The target is a glutathione-dependent formaldehyde-activating enzyme from Pseudomonadota. Its site combines strands bearing aromatic side chains, a loop with a tryptophan, and a largely nonpolar helix near the chain's end.

Target sequence: MDTRQANGSCLCGKIKVKLGAFNSQVYACHCGMCRKWSGSLLMSVDAGKSVQFEGEEYIQVYDSSAWAERGFCKNCGTHLFYRVKATQDYFLPIGLLDDIQDDQVQFVSQIYIDRKPAYFSFANPTQTMTEAQVMAMFAAPEE

The starting design is an 87-residue helical minibinder: QKLSEDELFVKVMLKYAKRFAKRYSKNPNFNYKAFFFGMLMAFKNGKEPLERMKKVFKETGGSKKAFEAFAKNVRKIKREVRRLRKQ

The predicted pose of the binder on its target:
Amino acid sequence: MDTRQANGSCLCGKIKVKLGAFNSQVYACHCGMCRKWSGSLLMSVDAGKSVQFEGEEYIQVYDSSAWAERGFCKNCGTHLFYRVKATQDYFLPIGLLDDIQDDQVQFVSQIYIDRKPAYFSFANPTQTMTEAQVMAMFAAPEE
Amino acid sequence: QKLSEDELFVKVMLKYAKRFAKRYSKNPNFNYKAFFFGMLMAFKNGKEPLERMKKVFKETGGSKKAFEAFAKNVRKIKREVRRLRKQ
């Protein structure tokens, strides 16, 4: 498990974030909500519970689903996180992090690849999963 | 301290996702948690994944055996959620 600190800030600087640790794997989600929230897709890192904020009074939380919240800066609109309510696991847009060097992360996976618009593709070799493949993960055979 | 039914569903589902992902991916660096939470990003509540799976299997001609295994696992998860809610 890769452990690495990182720092980020919103565009206006009123919110700062510090990750005590995060997974070096970068993931893309092409689902409709992530495309709308992020403008194209959400490229994120799994920060787990290792997140500290400064300027919390500027954090606006949108209750995006029964199980998760999406946070953003109420002053500048910068999107900060997707947070799972039950576990308090954070996923942060990779672009939020100011001090990440390119060789410290790897783009490894795309989920909902069947929802990605046809007008672009990534050159990186990544694992991909369609909606059907994601759902099949929960169809474990028992004999 | 008391989780909603959907929040409890997430915790139980995560437990099953961990178990099944190791069987599904041969990549030793596969982050099942990121995939499971990525799956959650597409949906607003616990009803949507089940309805979407039924539609996907119907549309793609998916295996009856695979759909029945999925339905069995969903029933197990729902029973565990009900049991935990009584505690």

All structures and outcomes here are computed, and none is confirmed by experiment. Edited residues always belong to the binder, and each round starts from the working design, the best so far.

## Round 1: positions 24 and 29

What happens with proline in place of Tyr24, which touches target Met129 and Met137, and leucine for Asn29, whose backbone hydrogen-bonds to target Gln25?

Predicted binding is weaker, and the edits are dropped. Neither new residue keeps a steady contact, and proline may also disturb the first helix.

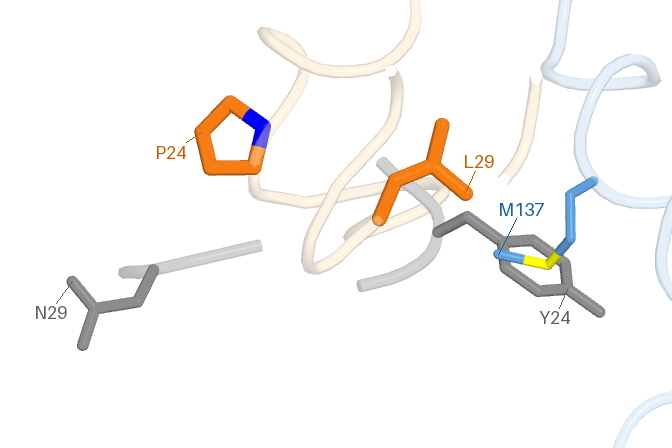
Pro24 and Leu29 near target Met137, with the old binder overlaid: old side chains gray, new ones orange, target residues blue. Dashes in these pictures mark polar contacts in a single prediction; some don't hold up in repeat predictions, and the text doesn't count them.

## Round 2: positions 3 and 17

How about valine in place of Leu3, which rests on target Ala86, and arginine for Ala17, which has no steady partner?

The pair is expected to reduce affinity and is discarded. Neither newcomer holds the target, and binder Glu7 and Lys11 lose their contacts too. Valine may be too short to anchor this end.

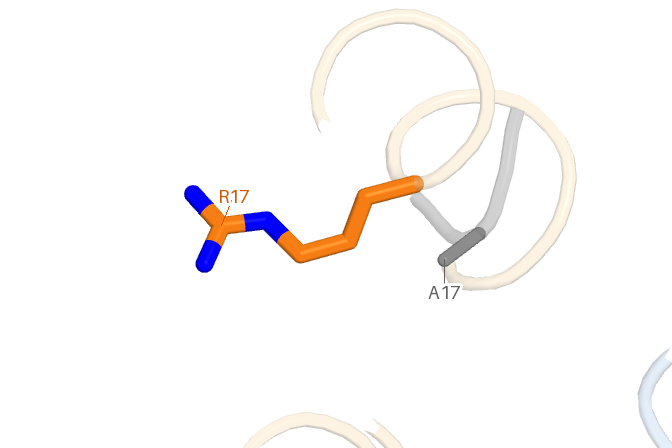
Arginine in place of Ala17, with no target residue close enough to draw.

## Round 3: positions 34 and 40

What comes of glutamine in place of Ala34, against target Tyr27, and methionine for Leu40, against target Trp67?

Predicted binding is about the same, so the working design stays. Met40 preserves leucine's contacts, while Gln34 adds target Phe91 and hydrogen bonds to target Ser44. Those bonds may only repay the cost of shedding water.

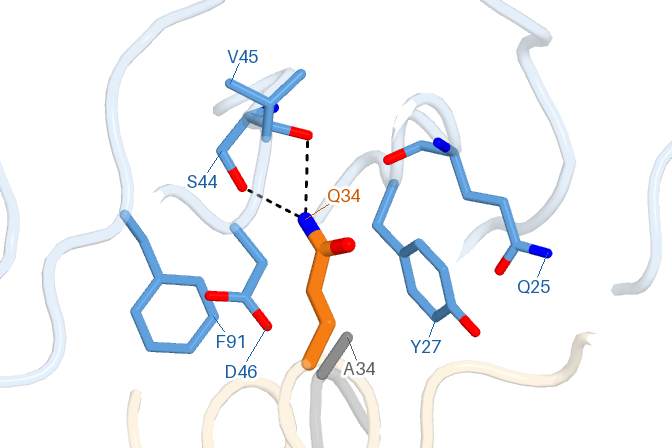
Glutamine in place of Ala34, near target Tyr27, Ser44 and Phe91.

## Round 4: positions 11 and 40

What if asparagine replaces Lys11, beside target Ala86, and valine replaces Leu40, on target Trp67?

This is expected to be a much weaker binder and is dropped. Its placement is uncertain, so contacts offer no explanation, though both new residues generally suit helices less well.

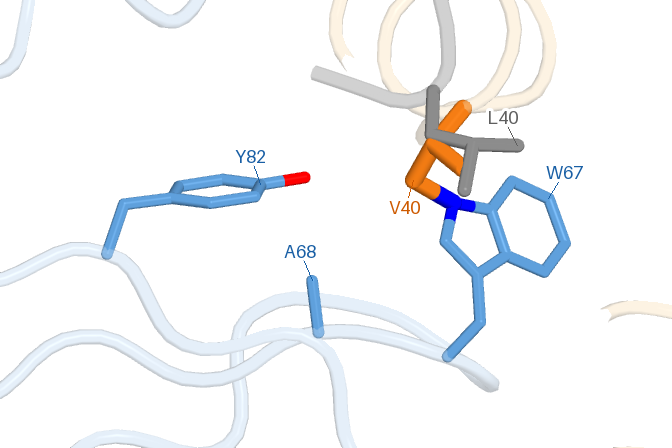
Valine in place of Leu40, near target Trp67 and Tyr82.

## Round 5: positions 43, 44, 52 and 66

Binder Phe43 touches target Trp67 and Met135, Lys44 meets target Met33, Arg52 pairs with target Glu131, and binder Ala66 grazes target Ala139. What do tyrosine, aspartate, lysine and arginine do in their respective places?

They are expected to reduce affinity and are not kept. No reliable pose emerges, leaving the cause open.

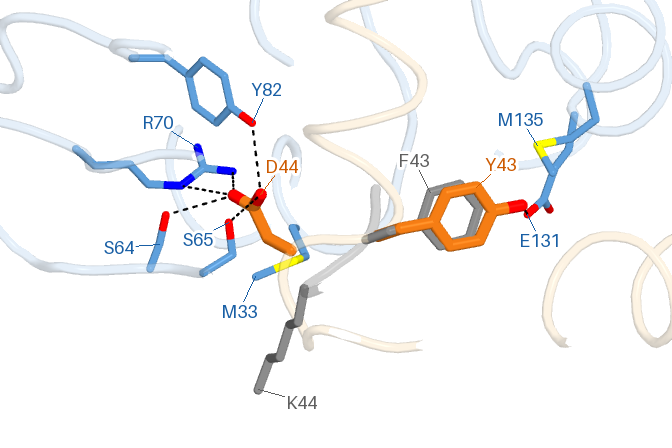
New Asp44 and Tyr43, near target Met33, Glu131 and Met135.

## Round 6: positions 7 and 41

Binder Glu7 touches target Lys85 and Ala86, while Met41 sits among target Cys29, Cys34, Leu42, Tyr82 and Phe91. What about alanine in place of Glu7 and isoleucine in place of Met41?

Predicted binding is far weaker, and both are discarded. The pose is doubtful, but branched isoleucine may fit this pocket less well than flexible methionine.

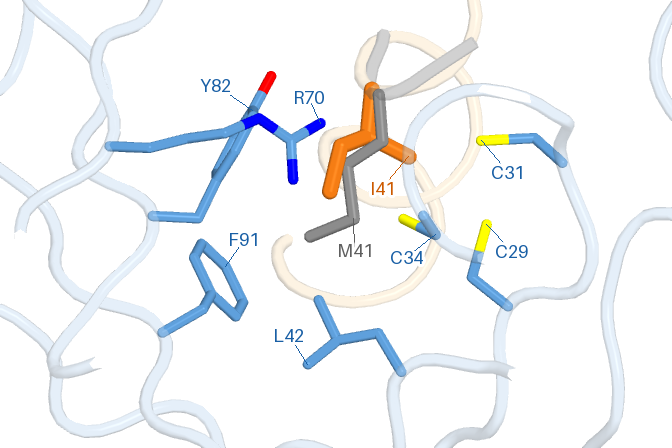
Isoleucine in place of Met41, near target Cys29, Cys34 and Tyr82.

## Round 7: positions 7 and 33

What follows from isoleucine in place of Glu7, beside target Lys85 and Ala86, and tyrosine for Lys33, which forms a salt bridge with target Asp89?

Affinity is expected to fall sharply, so neither stays. The binder cannot be placed reliably, though losing the charge pair is a plausible cause.

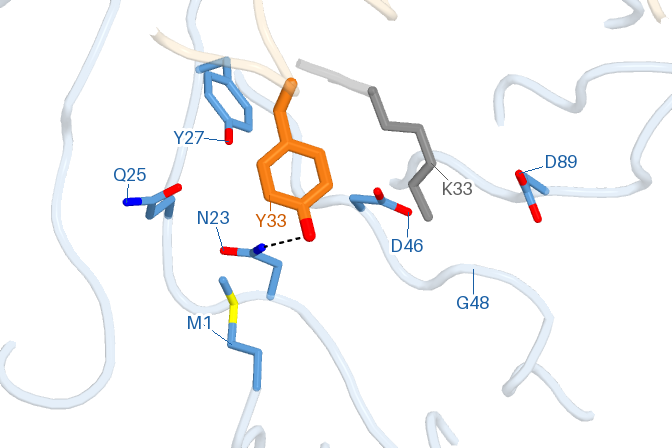
Tyrosine in place of Lys33, near target Asp46 and Asp89.

## Round 8: positions 52 and 57

Binder Arg52 touches target Glu131 and Met135 but lies near the target's positive Arg115, while Phe57 has no steady partner. What happens with lysine in place of Arg52 and leucine in place of Phe57?

Predicted binding is stronger, and both enter the working design. Lys52 keeps the salt bridge to target Glu131 without the close like charge, and Leu57 reaches target Ala139. Less repulsion, better packing or both may account for the gain.

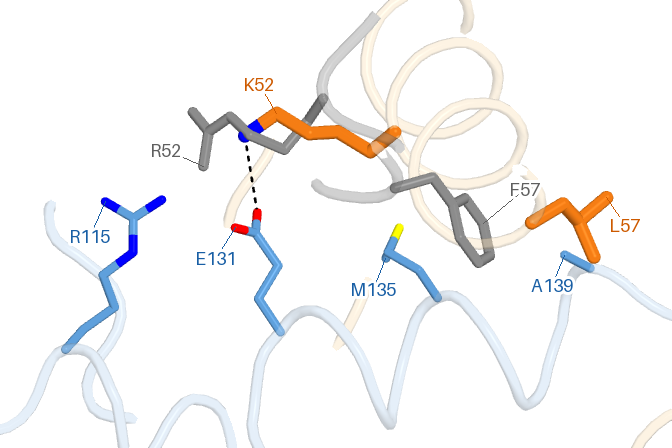
New Lys52 and Leu57, near target Arg115, Glu131 and Ala139.

## Round 9: positions 30, 35, 43 and 44

Binder Phe30 touches target Met137, Phe35 spans a patch including target Tyr27 and Met129, Phe43 bridges target Trp67 and Met135, and Lys44 meets target Met33. What if they become histidine, leucine, glutamine and arginine, respectively?

The variant is expected to be a weaker binder and is set aside. Arg44 keeps lysine's contacts, but His30 loses target Met137, Leu35 loses target Ser109 and Gln127, and Gln43 loses target Met135. Reduced packing probably contributes.

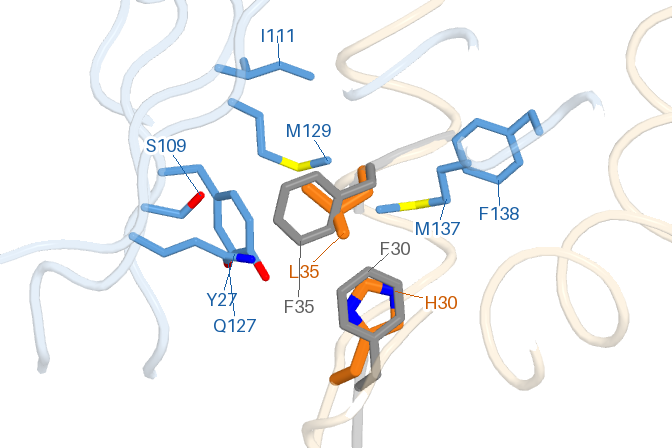
New Leu35 and His30, near target Tyr27, Met129 and Met137.

## Round 10: positions 24, 40, 43 and 44

Binder Tyr24 rests on target Met137, Leu40 and Phe43 on target Trp67, and Lys44 on target Met33. How do leucine, isoleucine, leucine and valine fare in their respective places?

Predicted binding is much weaker, and the set is dropped. With no dependable pose, no single edit can be blamed.

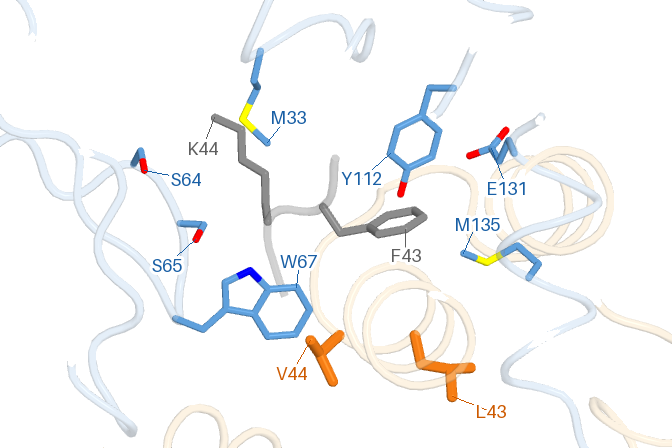
New Val44 and Leu43, overlaid on the earlier pose near target Met33, Trp67 and Met135.

## Round 11: positions 31, 34, 35 and 37

Binder Asn31 grazes target Tyr27, Ala34 and Phe35 press against it, and Phe37 touches target Val84, Asp89 and Phe91. What about phenylalanine, aspartate, methionine and tyrosine, in that order?

They are expected to reduce affinity greatly and are discarded. The pose is uncertain, but burying aspartate's charge against an aromatic surface could be costly.

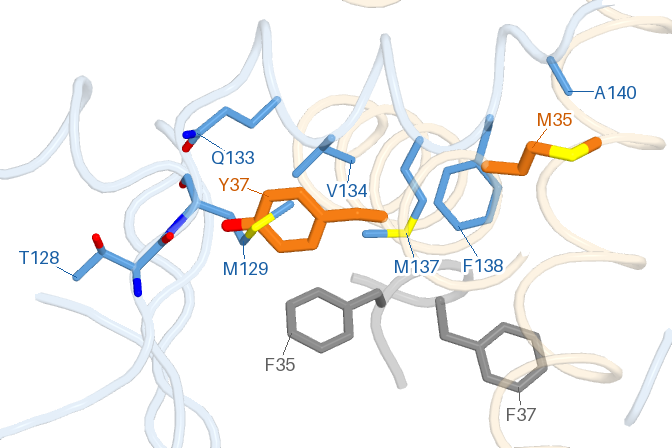
New Met35 and Tyr37, overlaid on the earlier pose with target Met129, Met137 and Phe138.

## Round 12: positions 19, 20, 24 and 53

Binder Arg19 pairs with target Glu143, Phe20 and Tyr24 lie by target Met137, and Met53 touches target Met135, Phe138 and Ala139. What if they become valine, isoleucine, phenylalanine and phenylalanine, respectively?

Predicted binding is far weaker, so none stays. Ile20 and Phe24 both touch target Met137, but the salt bridge disappears and Phe53 retains only target Met135. These losses may outweigh packing gained nearby.

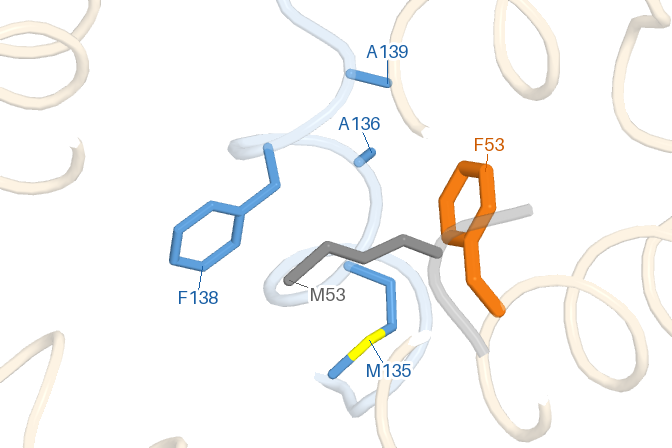
Phenylalanine in place of Met53, near target Met135, Phe138 and Ala139.

## Round 13: positions 6, 20, 24 and 73

Binder Asp6 touches target Ala66, Phe20 and Tyr24 lie by target Met137, and Asn73 brushes target Pro141. What do arginine, aspartate, glutamate and leucine do in their respective places?

This is expected to be a much weaker binder and is dropped. Its placement is unreliable, though acidic side chains probably suit the target's nonpolar helix face poorly.

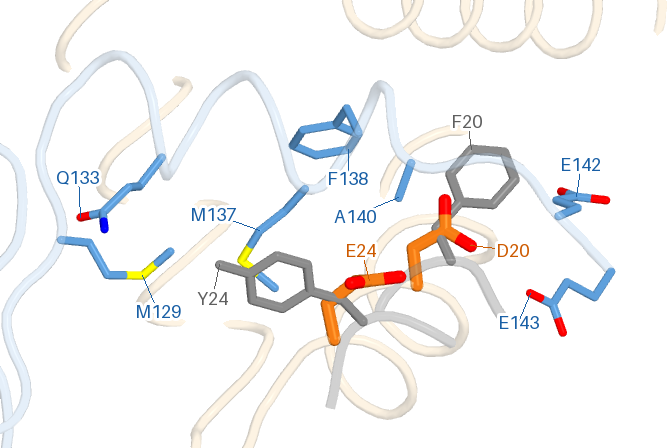
New Asp20 and Glu24, near target Met137, Phe138 and Glu142.

## Round 14: positions 42 and 46

What comes of proline in place of Ala42, against target Cys31 and Tyr112, and methionine for Gly46, which grazes target Trp67?

The pair is expected to enhance affinity and is carried forward. Contacts at both positions are unchanged and do not explain the gain. Proline may stiffen the loop, and methionine may steady the third helix.

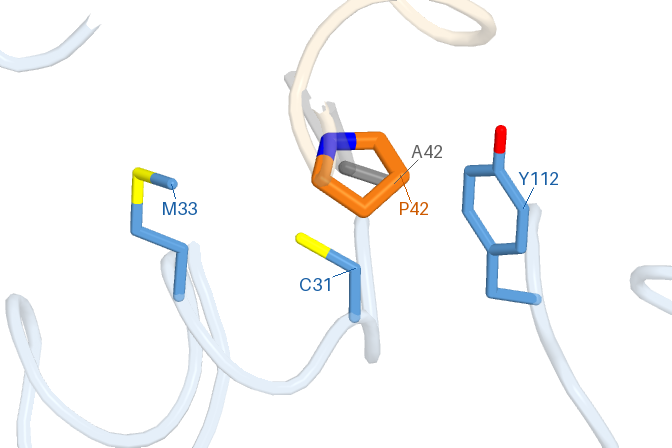
Proline in place of Ala42, near target Cys31, Met33 and Tyr112.

## Round 15: positions 3 and 41

How about valine in place of Leu3, on target Ala86, and glutamine for Met41, in the target's cysteine-lined pocket?

Predicted binding is weaker, and neither is kept. Val3 loses its contact, and Gln41 stays in the pocket but loses target Leu42. A polar amide probably suits this lining less well.

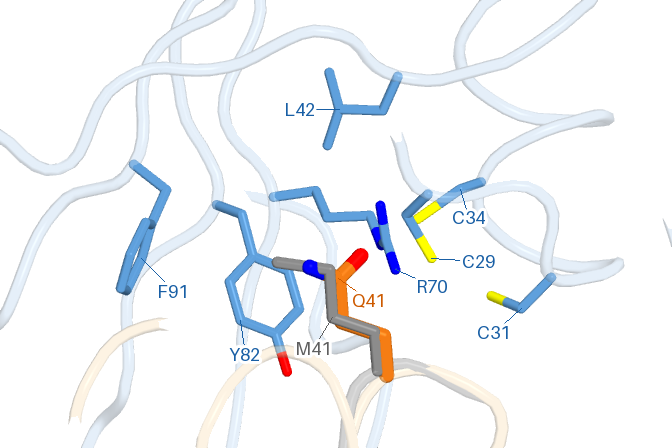
Glutamine in place of Met41, near target Cys29, Leu42 and Tyr82.

## Round 16: positions 20, 43, 49 and 69

Binder Phe20 touches target Phe138, Phe43 and Pro49 touch target Trp67, and Ala69 meets target Pro141. What if they become isoleucine, tyrosine, valine and arginine, respectively?

This is expected to be a stronger binder and becomes the working design. Ile20 adds target Met137 and Pro141, and Val49 stays on target Trp67. Tyr43 keeps its packing and hydrogen-bonds to target Glu131, while Arg69 bonds to the backbone of target Pro141. The gain may be shared, and Ile20 and Tyr43 each appear in an earlier losing set, so accompanying edits seem to matter.

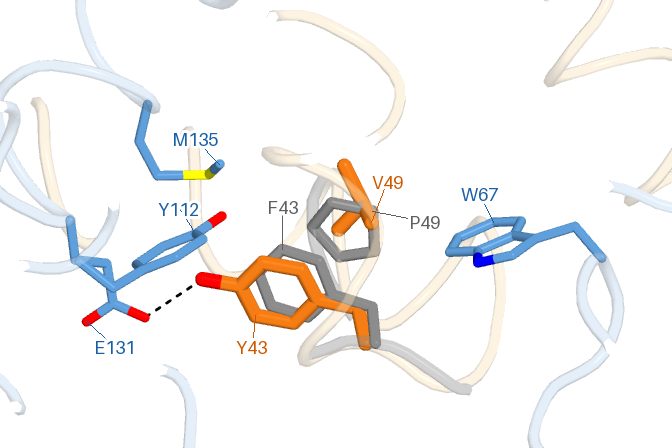
New Tyr43 and Val49, near target Trp67, Glu131 and Met135.

## Round 17: positions 3, 11, 16 and 49

Binder Leu3 and Lys11 touch target Ala86, Tyr16 has no steady partner, and Val49 rests on target Trp67. How do valine, alanine, leucine and alanine fare in their respective places?

They are expected to reduce affinity greatly and are discarded. Leu16 reaches target Pro141, but Val3 and Ala11 let go, and Ala49 only grazes the target. The shorter side chains probably leave gaps.

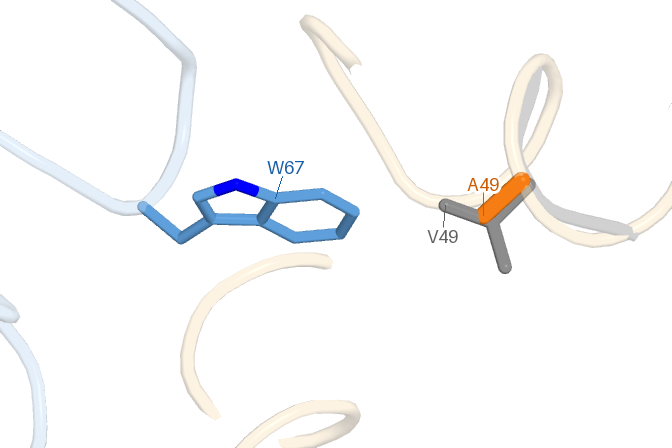
Alanine in place of Val49, near target Trp67.

## The resulting design

Which design comes out best?

The round 16 design, which also carries the edits from rounds 8 and 14, is expected to be a far stronger binder than the start.

Its sequence: QKLSEDELFVKVMLKYAKRIAKRYSKNPNFNYKAFFFGMLMPYKNMKEVLEKMKKVLKETGGSKKAFERFAKNVRKIKREVRRLRKQ

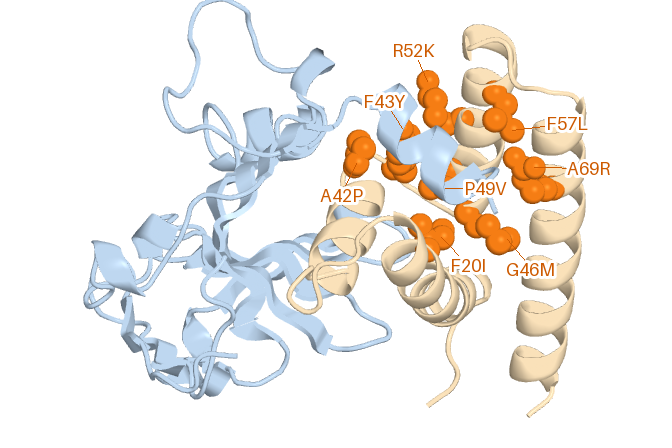
The final complex, with the target pale blue, the binder pale orange and changed side chains as orange spheres.

What does this target want from a binder?

The predictions favor a broad nonpolar interface, although no edit is tested alone. Flexible Met41 fills the target's cysteine-lined pocket, beside aromatic Phe37. Binder Phe9, Leu40, Tyr43 and Val49 surround target Trp67, while Ile20, Tyr24, Phe35, Met39 and Met53 cover the target's terminal helix. Favored additions include Pro42 with Met46, and Lys52 with Leu57. Among polar contacts, the predictions favor positive Lys33 at target Asp89, and hydrogen-bond donors at binder positions 43 and 69.

They disfavor combinations that shorten binder positions 3, 11 or 49, put acids at 20, 24, 34 or 44, place valine or isoleucine at 40, or replace Met41 or Met53.